Tuning an antibody Fv against a bacterial antitoxin

The binder covers a mixed surface of the antitoxin: a mostly hydrophobic loop and the helices around it, which supply aromatic, polar and charged side chains. Nothing here is measured, and every structure and outcome is a computed prediction.

Target sequence: MALSDKEFNDIIEKFSKLCRKSFSETLRDLCSEAGIEFKLILSGPEKKEILKVLLKKDEFSDLLEDDTKKKIMEWLESKRGGRKKRESD

Starting binder: VH: EVQLVESGGGLVQPGGSLRLSCAASGFDVDDFDIHWVRQAPGKGLEWVASISDGGGSTSYADSVKGRFTISADTSKNTAYLQMNSLRAEDTAVYYCARGPTVYTEDGSYGYLIEYWGQGTLVTVSS VL: DIQMTQSPSSLSASVGDRVTITCRASQSISDFLAWYQQKPGKAPKLLIYSADNLQSGVPSRFSGSRSGTDFTLTISSLQPEDFATYYCQQHTSSPPWTFGQGTKVEIK

Co-folded model of the target and the binder:
């Protein structure tokens, strides 16, 4: 269900090329927009927050293949850690 | 506070089975890569098994392939190592650990082992 | 598989000494090399990742460097709490994620 690290990396690279920025500059800017401290270290939740920011950028999200968008949306909606969330609700 | 607590170690005869547990707190187990690393008495560290964040893939050291299975139960926030067909050389302290993805500036990546539990001892002896 | 050859296997040093430990990878691992500290009866603790990045909470007397496939951990001024065993580990994207054999740092 989660994106592979290759898939995540390819999405960031695609955006970096659109913006004419390096990979690290792109991650730094996306982390800032997502409220995440930039360290070149990412957890699953941080990757999800970055993808949420990216999907809100219409110029970029329109360039993503439909299958890619679907996989991202399924991952963002995943309830795999949701037992703790469900019990605390 | 991030914590990993291993349990399930003990004395077992060769050919026997054990299931180790790794109870996570301070984070969700499906949000990080989870690793098992072992250390035989008086020896160095040996990676054993990993499960990726979200549970999408597993990997194993050649020495344990076909005998050990790593898994995670998100409802219990716990990772497991099922150990079958145990041998004397599997005697070790087993550590559970977690880690994130680490990137280089050009987008290459690796898997860092960041936080470790305190370990559980498995002794395989007649 | 990537072999990690660590040296020396042990060393004796005094408080205040500069200590250097080396680790050589059998093939290129880029910067993907971590250093761990382990005290008797305790779990390993991450010190350095990606060759030269200091983990949060680790004292600045610890540093790492790389030259090709040779990696170095340096303790600039050894403290009493630094007597421990140190391990390198490659942390590339592909298993197995192999460790060096360890270096025991002892009181002289």
């Amino acid at each position: 269900m989660a994106l592979s690290d290759k898939e995540f990396n390819d999405i960031i690279e695609k955006f970096s090329k659109l913006c004419r920025k390096s990979f690290s500059e792109t991650l730094r800017d996306l982390c800032s927009e997502a409220g995440i401290e930039f360290k070149l270290i990412l957890s699953g939740p941080e990757k999800k927050e970055i993808l949420k920011v990216l999907l809100k950028k219409d110029e970029f999200s329109d360039l993503l293949e439909d299958d890619t968008k679907k996989k991202i949306m399924e991952w963002l909606e995943s309830k795999r850690g949701g037992r703790k969330k469900r019990e605390s609700d | 506070e991030v914590q990993l607590v291993e349990s399930g170690g003990g004395l077992v005869q060769p050919g026997g089975s054990l299931r180790l547990s790794c109870a996570a707190s301070g984070f969700d187990v499906d949000d990080f890569d989870i690793h098992w690393v072992r250390q035989a008495p008086g020896k160095g560290l040996e990676w054993v098994a990993s499960i990726s964040d979200g549970g999408g893939s597993t990997s194993y050291a050649d020495s344990v392939k076909g005998r050990f299975t790593i898994s995670a139960d998100t409802s219990k926030n716990t990772a497991y190592l099922q150990m079958n067909s145990l041998r004397a050389e599997d005697t070790a302290v087993y550590y559970c650990a977690r880690g994130p993805t680490v990137y280089t500036e050009d987008g290459s990546y690796g898997y860092l082992i960041e936080y470790w539990g305190q370990g559980t001892l498995v002794t395989v002896s007649s | 598989d990537i072999q990690m050859t660590q040296s020396p296997s042990s060393l004796s040093a005094s408080v205040g000494d500069r200590v250097t430990i080396t680790c050589r990878a059998s093939q290129s691992i880029s910067d993907f090399l971590a250093w761990y500290q382990q005290k008797p009866g305790k779990a390993p603790k991450l010190l350095i990742y990606s060759a030269d990045n200091l983990q949060s909470g680790v004292p600045s007397r610890f540093s790492g460097s790389r030259s090709g496939t040779d990696f170095t951990l340096t303790i600039s001024s050894l403290q009493p709490e630094d007597f421990a065993t140190y391990y390198c580990q490659q942390h590339t994207s592909s298993p197995p994620w192999t460790f060096g054999q360890g270096t025991k740092v002892e009181i002289k």

Numbering is sequential along each chain. H: and L: mark the binder's heavy and light chains, and residues without a prefix are the target's. At the start, CDR-H3 makes most of the contacts, pairing its backbone with L40 and L42 in the target loop. Each mutant is made from, and compared with, the best design so far, called the baseline.

1. Is this binder improved by H:P100A, H:E105D and H:I113M together? Result: It appears not; predicted binding worsens. In the baseline, H:P100 rests on I41, H:E105 hydrogen bonds to S24, and H:I113 has no lasting target contact. The mutant cannot be placed reliably. A floppier CDR-H3 or a shorter acid might be responsible, but the three replacements cannot be separated.

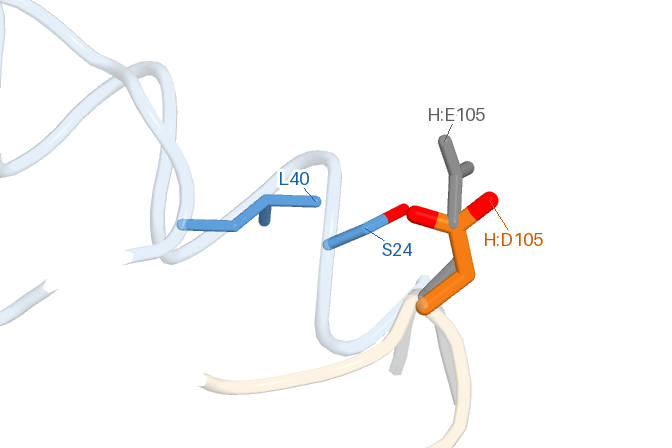
H:E105D near S24 and L40, with the old side chain gray, the new one orange and target residues blue. Each close-up shows one of several predicted models, with close polar atoms joined by dashes; the text counts only contacts that most of the models share.

2. Is H:Y103R expected to be affinity-enhancing or affinity-reducing? Result: Expected to be reducing. The tyrosine, in CDR-H3, lies against F8, F23 and L42 while its backbone bonds to L40. With arginine, no dependable binding arrangement emerges. A flexible, charged side chain is probably a poor match for this oily patch.

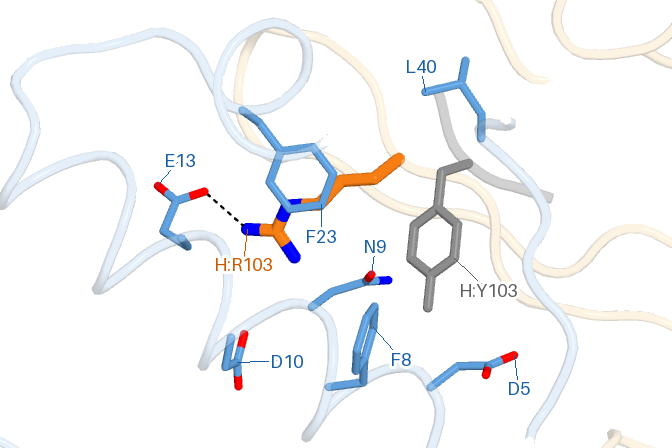
H:Y103R among target residues including F8, N9, F23 and L40.

3. Does H:V102S leave the predicted affinity intact? Result: No, it increases greatly. Valine packs against I41, whereas serine only brushes L40 and I41. Nearby, H:Y103 trades F8 for L27 and F38, and H:E105 gains a salt bridge to R28, though its packing on S24 and that of H:Y109 on K6 disappear. The smaller residue may let CDR-H3 settle more favorably. This mutant becomes the baseline.

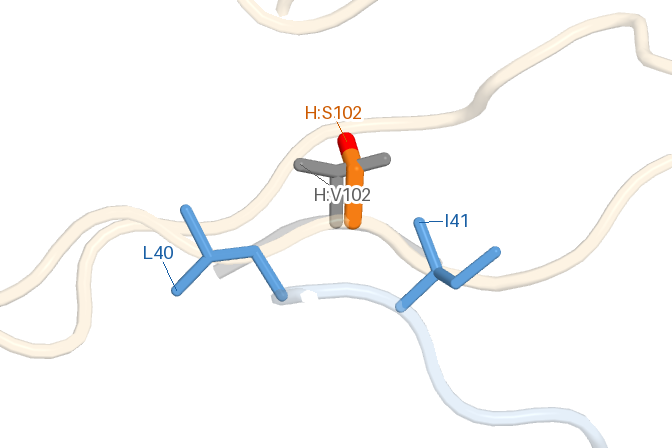
H:V102S beside L40 and I41.

4. Suppose H:D30E, H:T101Y and L:Y49F were present. Would this be a poorer binder? Result: Yes, a much poorer one is predicted. Beforehand, H:D30 grazes R80, H:T101 hydrogen bonds to D5 and K47, and the framework residue L:Y49 touches I41 and bonds to the K39 backbone. The mutant's position is uncertain. Crowding at H:101 and the missing hydroxyl at L:49 are plausible causes, neither tested alone.

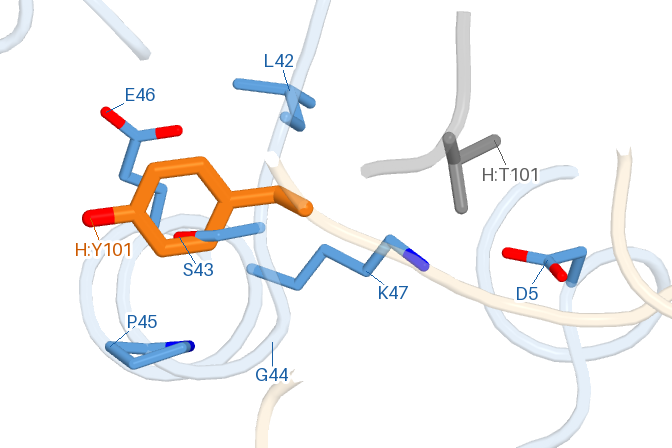
H:T101Y near D5, L42 and K47, with the mutant laid onto the baseline pose.

5. Do H:D30E, H:G107Y and L:N53L improve the binder? Result: It appears not; modelled binding worsens sharply. All three original residues make only glancing contact: H:D30 with R80, H:G107 with N9 and F23, and L:N53 with L40. No trustworthy complex is obtained. Tyrosine may not fit where glycine sits in CDR-H3, although the other replacements could contribute.

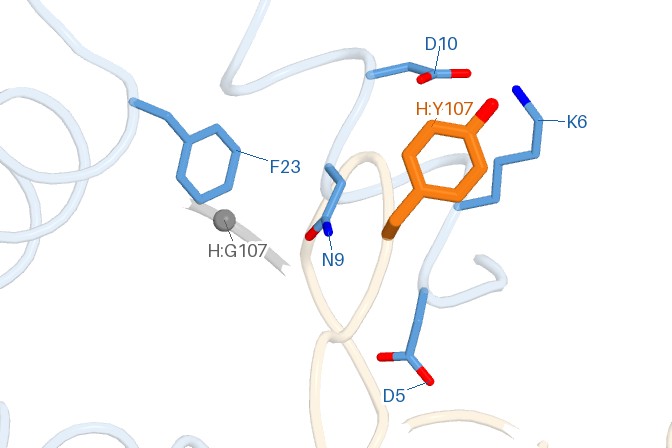
H:G107Y near K6, N9 and F23, with the mutant superimposed on the baseline pose.

6. Is H:F32D expected to raise or lower affinity? Result: Expected to raise it. In CDR-H1, aspartate keeps the phenylalanine's contact with S43 and adds a hydrogen bond to the G44 backbone. Its neighbor H:D31 leaves G44 and P45 for a salt bridge with K48 and a hydrogen bond to W75, while H:P100 reaches L42. A small acid seems to suit the exposed backbone and nearby lysines. This mutant is the new baseline.

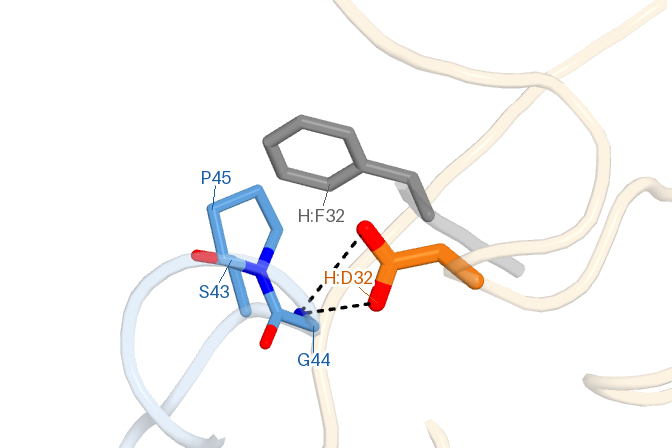
H:F32D beside S43, G44 and P45.

7. Do H:D32F, H:P100F and H:Y103F leave predicted affinity intact? Result: No, it drops steeply. Phenylalanine at H:100 touches the same residues as proline, but the binder shifts. H:32 loses its bond to G44, H:D31 loses W75, and H:103 gives up its N9 hydrogen bond and its packing on L27 and F38. Undoing the previous gain probably accounts for part of the loss.

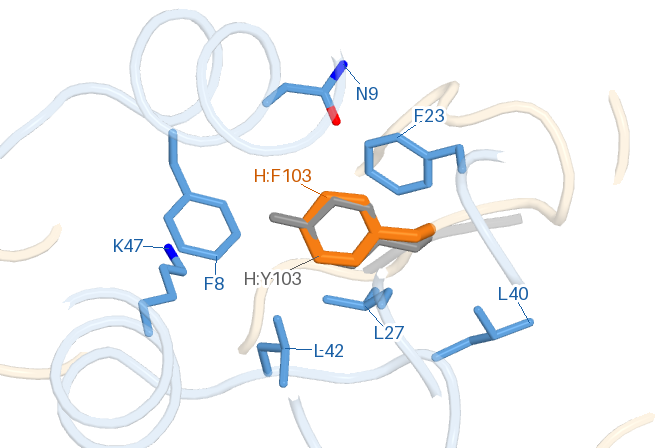
H:Y103F with F8, N9, F23, L27 and L42.

8. Suppose H:Y103F alone were present. Would binding be poorer? Result: Yes, it is predicted to be. The ring still contacts F23, L27, F38 and L42, and adds F8, but without the hydroxyl it cannot hydrogen bond to N9. A bond from the H:G107 backbone to N9 apparently does not compensate. The site seems to prefer a ring with a polar tip.

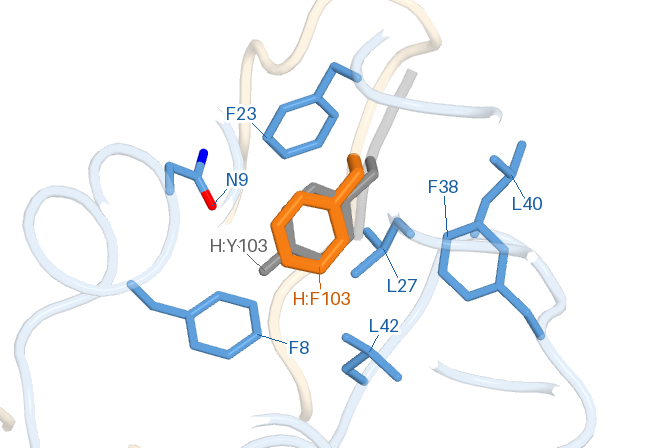
H:Y103F surrounded by F8, N9, F23, L27, F38 and L42.

9. Is the binder improved by H:Y103I? Result: It appears not; computed binding is far worse. Tyrosine spans the pocket from L42 to N9, whereas the isoleucine mutant finds no convincing placement. Hydrophobicity alone seems insufficient, perhaps because a short, branched side chain cannot fill a space shaped for a flat ring.

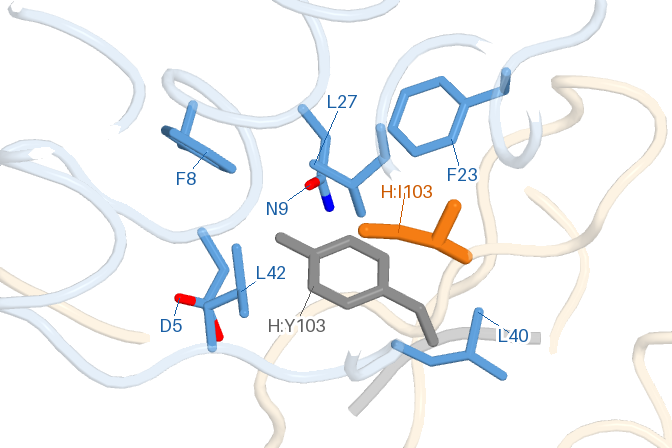
H:Y103I near F8, N9, F23, L27 and L42.

10. Is H:Y109M expected to enhance or reduce affinity? Result: Expected to do neither. This CDR-H3 tyrosine leans on D5 and N9, and methionine retains only D5. H:T101 also loses packing on D5, and H:E105 on S24. The ring here seems dispensable, but with no gain the baseline stays.

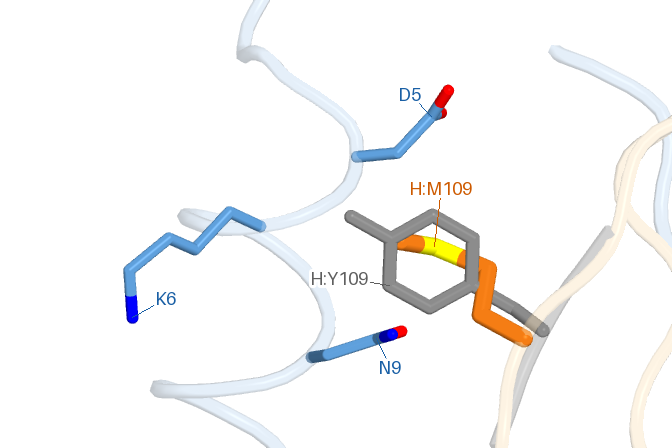
H:Y109M beside D5, K6 and N9.

11. Does H:Y103M preserve the predicted affinity? Result: No, it falls a long way. Tyrosine's contacts with N9 and the hydrophobic pocket give way to an unresolved binding mode. Methionine is longer than isoleucine but also lacks a ring, which strengthens the inference that aromatic shape matters here.

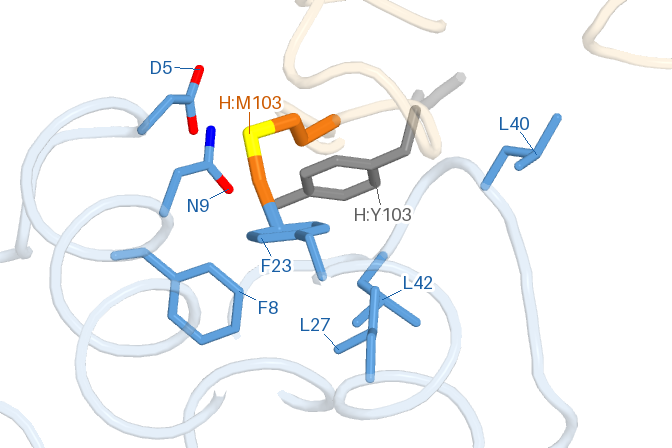
H:Y103M near F8, N9, F23, L27 and L42.

12. Suppose H:T101I were present. Would the binder be poorer? Result: No, it is predicted to be about as good as before. Isoleucine gives up threonine's hydrogen bonds to D5 and K47, but packs against D5 and L42 and keeps the backbone bond to L42. Extra packing may offset the lost polar contacts. The baseline keeps threonine.

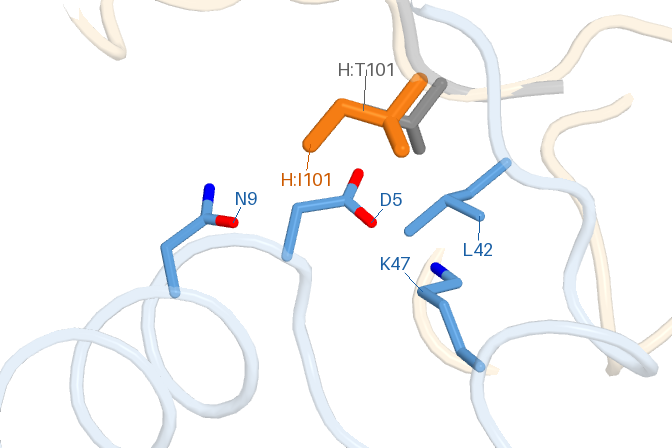
H:T101I among D5, N9, L42 and K47.

13. Is the binder improved by H:T101M? Result: It appears not; predicted binding weakens. Methionine likewise loses both side-chain hydrogen bonds and keeps the backbone bond, but it lies against D5 and K47 without isoleucine's packing on L42. Threonine and isoleucine both branch close to the backbone, which may help hold this stretch extended against the target loop.

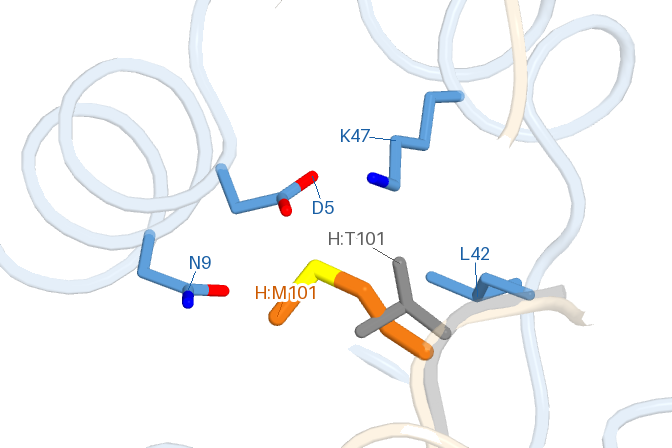
H:T101M among D5, N9, L42 and K47.

14. Are H:F27P, H:S102V and H:Y103I together expected to enhance or reduce affinity? Result: Expected to reduce it greatly. In the baseline, H:F27 skims G82, H:S102 skims L40 and I41, and H:Y103 fills its pocket. The mutant has no well-defined placement. It reverses a helpful replacement and repeats a harmful one, so the proline's effect cannot be judged.

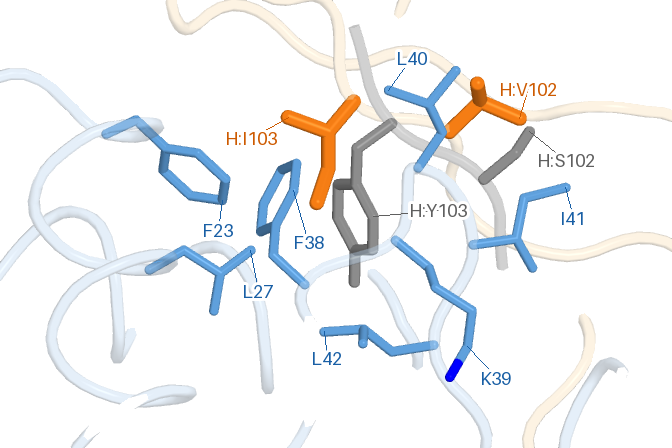
H:Y103I and H:S102V near F23, L27, F38, L40, I41 and L42.

15. Do H:F27W, H:P100G and H:E114L leave modelled affinity intact? Result: No, it drops heavily. Proline's packing along I41, L42 and S43 shrinks to faint glycine contacts with D5 and I41, and the binder moves. H:L114 sits more firmly on I41 than glutamate does, while H:W27 makes no steady contact. Glycine may loosen CDR-H3, though this mutant does not isolate it.

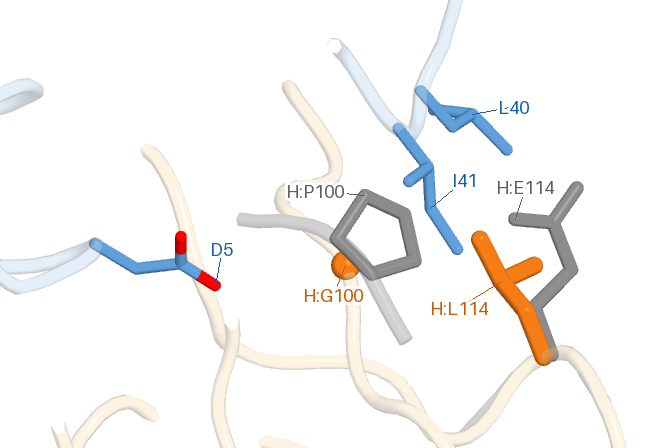
H:P100G and H:E114L near D5, L40 and I41, with the baseline laid onto the mutant's pose.

16. Suppose H:D53E were present. Would binding be poorer? Result: No, it is predicted to be much the same. In CDR-H2, aspartate lightly touches A2 and L3. The longer glutamate forms a salt bridge with K47 but also approaches the like-charged D5, and the two effects may cancel. H:Y103 loses its N9 bond too, so that bond alone may not explain tyrosine's advantage. The baseline is unchanged.

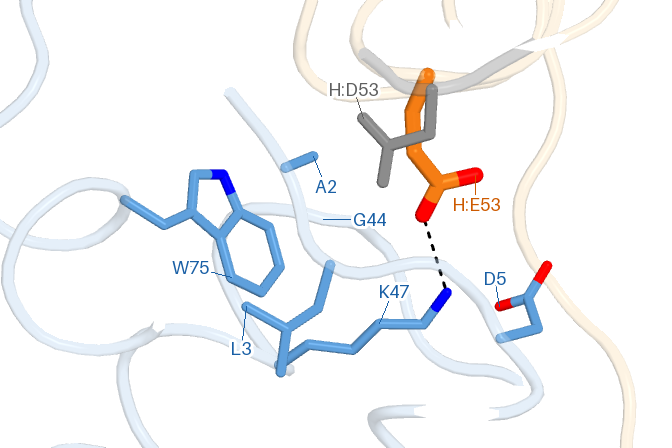
H:D53E near A2, L3, D5 and K47.

17. Is the binder improved by H:P100L, H:Y111R and L:S56E? Result: It appears so; predicted binding strengthens. Arginine turns tyrosine's hydrogen bond with D5 into a salt bridge, and L:E56 in CDR-L2 pairs with K39 where serine has no steady contact. Leucine keeps proline's packing on L42 and S43 but not I41. Complementary charges are a likely reason, though no single replacement can be credited. All three enter the baseline.

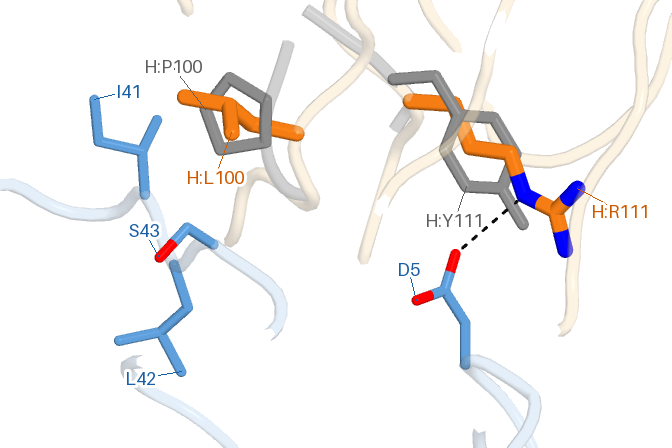
H:P100L and H:Y111R with D5, I41, L42 and S43.

18. Is H:L112I expected to be affinity-enhancing or affinity-reducing? Result: Expected to be reducing. Isoleucine presses on I41, which leucine only grazes, while H:L100 loses contact with L42. The altered branching may disturb the base of CDR-H3, but this exchange of contacts does not clearly explain the loss. Leucine stays.

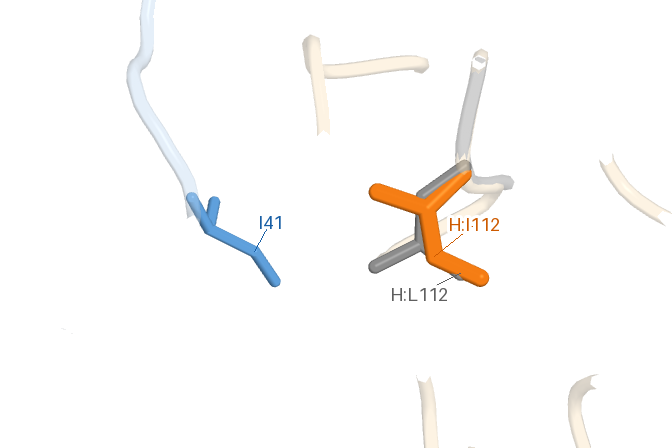
H:L112I beside I41.

The best design overall is mutant 17, which carries H:F32D, H:P100L, H:V102S, H:Y111R and L:S56E. It has a confidently modelled interface and is predicted to bind far better than the starting design.

Final binder: VH: EVQLVESGGGLVQPGGSLRLSCAASGFDVDDDDIHWVRQAPGKGLEWVASISDGGGSTSYADSVKGRFTISADTSKNTAYLQMNSLRAEDTAVYYCARGLTSYTEDGSYGRLIEYWGQGTLVTVSS VL: DIQMTQSPSSLSASVGDRVTITCRASQSISDFLAWYQQKPGKAPKLLIYSADNLQEGVPSRFSGSRSGTDFTLTISSLQPEDFATYYCQQHTSSPPWTFGQGTKVEIK

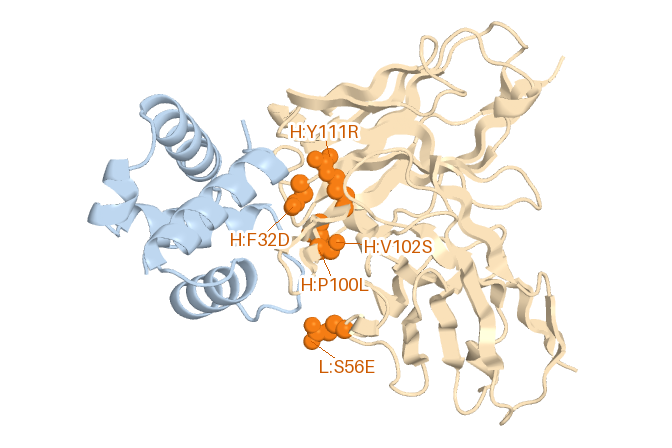
The final complex, with the target pale blue, the binder pale orange and side chains that differ from the start as orange spheres.

What does this target want from a binder? The predictions favor a CDR-H3 whose backbone pairs with L40 and L42, with tyrosine at H:103 filling the pocket of F23, L27, F38 and L42 and reaching N9. They favor small, polar serine over valine at H:102, and a branched threonine or isoleucine at H:101. H:109 accepts methionine as well as tyrosine.

Around that core, the predictions favor aspartate at H:32 for the G44 backbone, and acids at H:31 and H:105 facing K48 and R28. Arginine at H:111 facing D5 and glutamate at L:56 facing K39 are supported only as a set with leucine at H:100.

The predictions argue against replacing H:Y103, especially with isoleucine or methionine, and against methionine at H:101 or isoleucine at H:112. Glycine at H:100 and tyrosine at H:101 or H:107 are suspect, though seen only in combinations. Extra hydrophobic contact with I41 brings no predicted benefit in these mutants.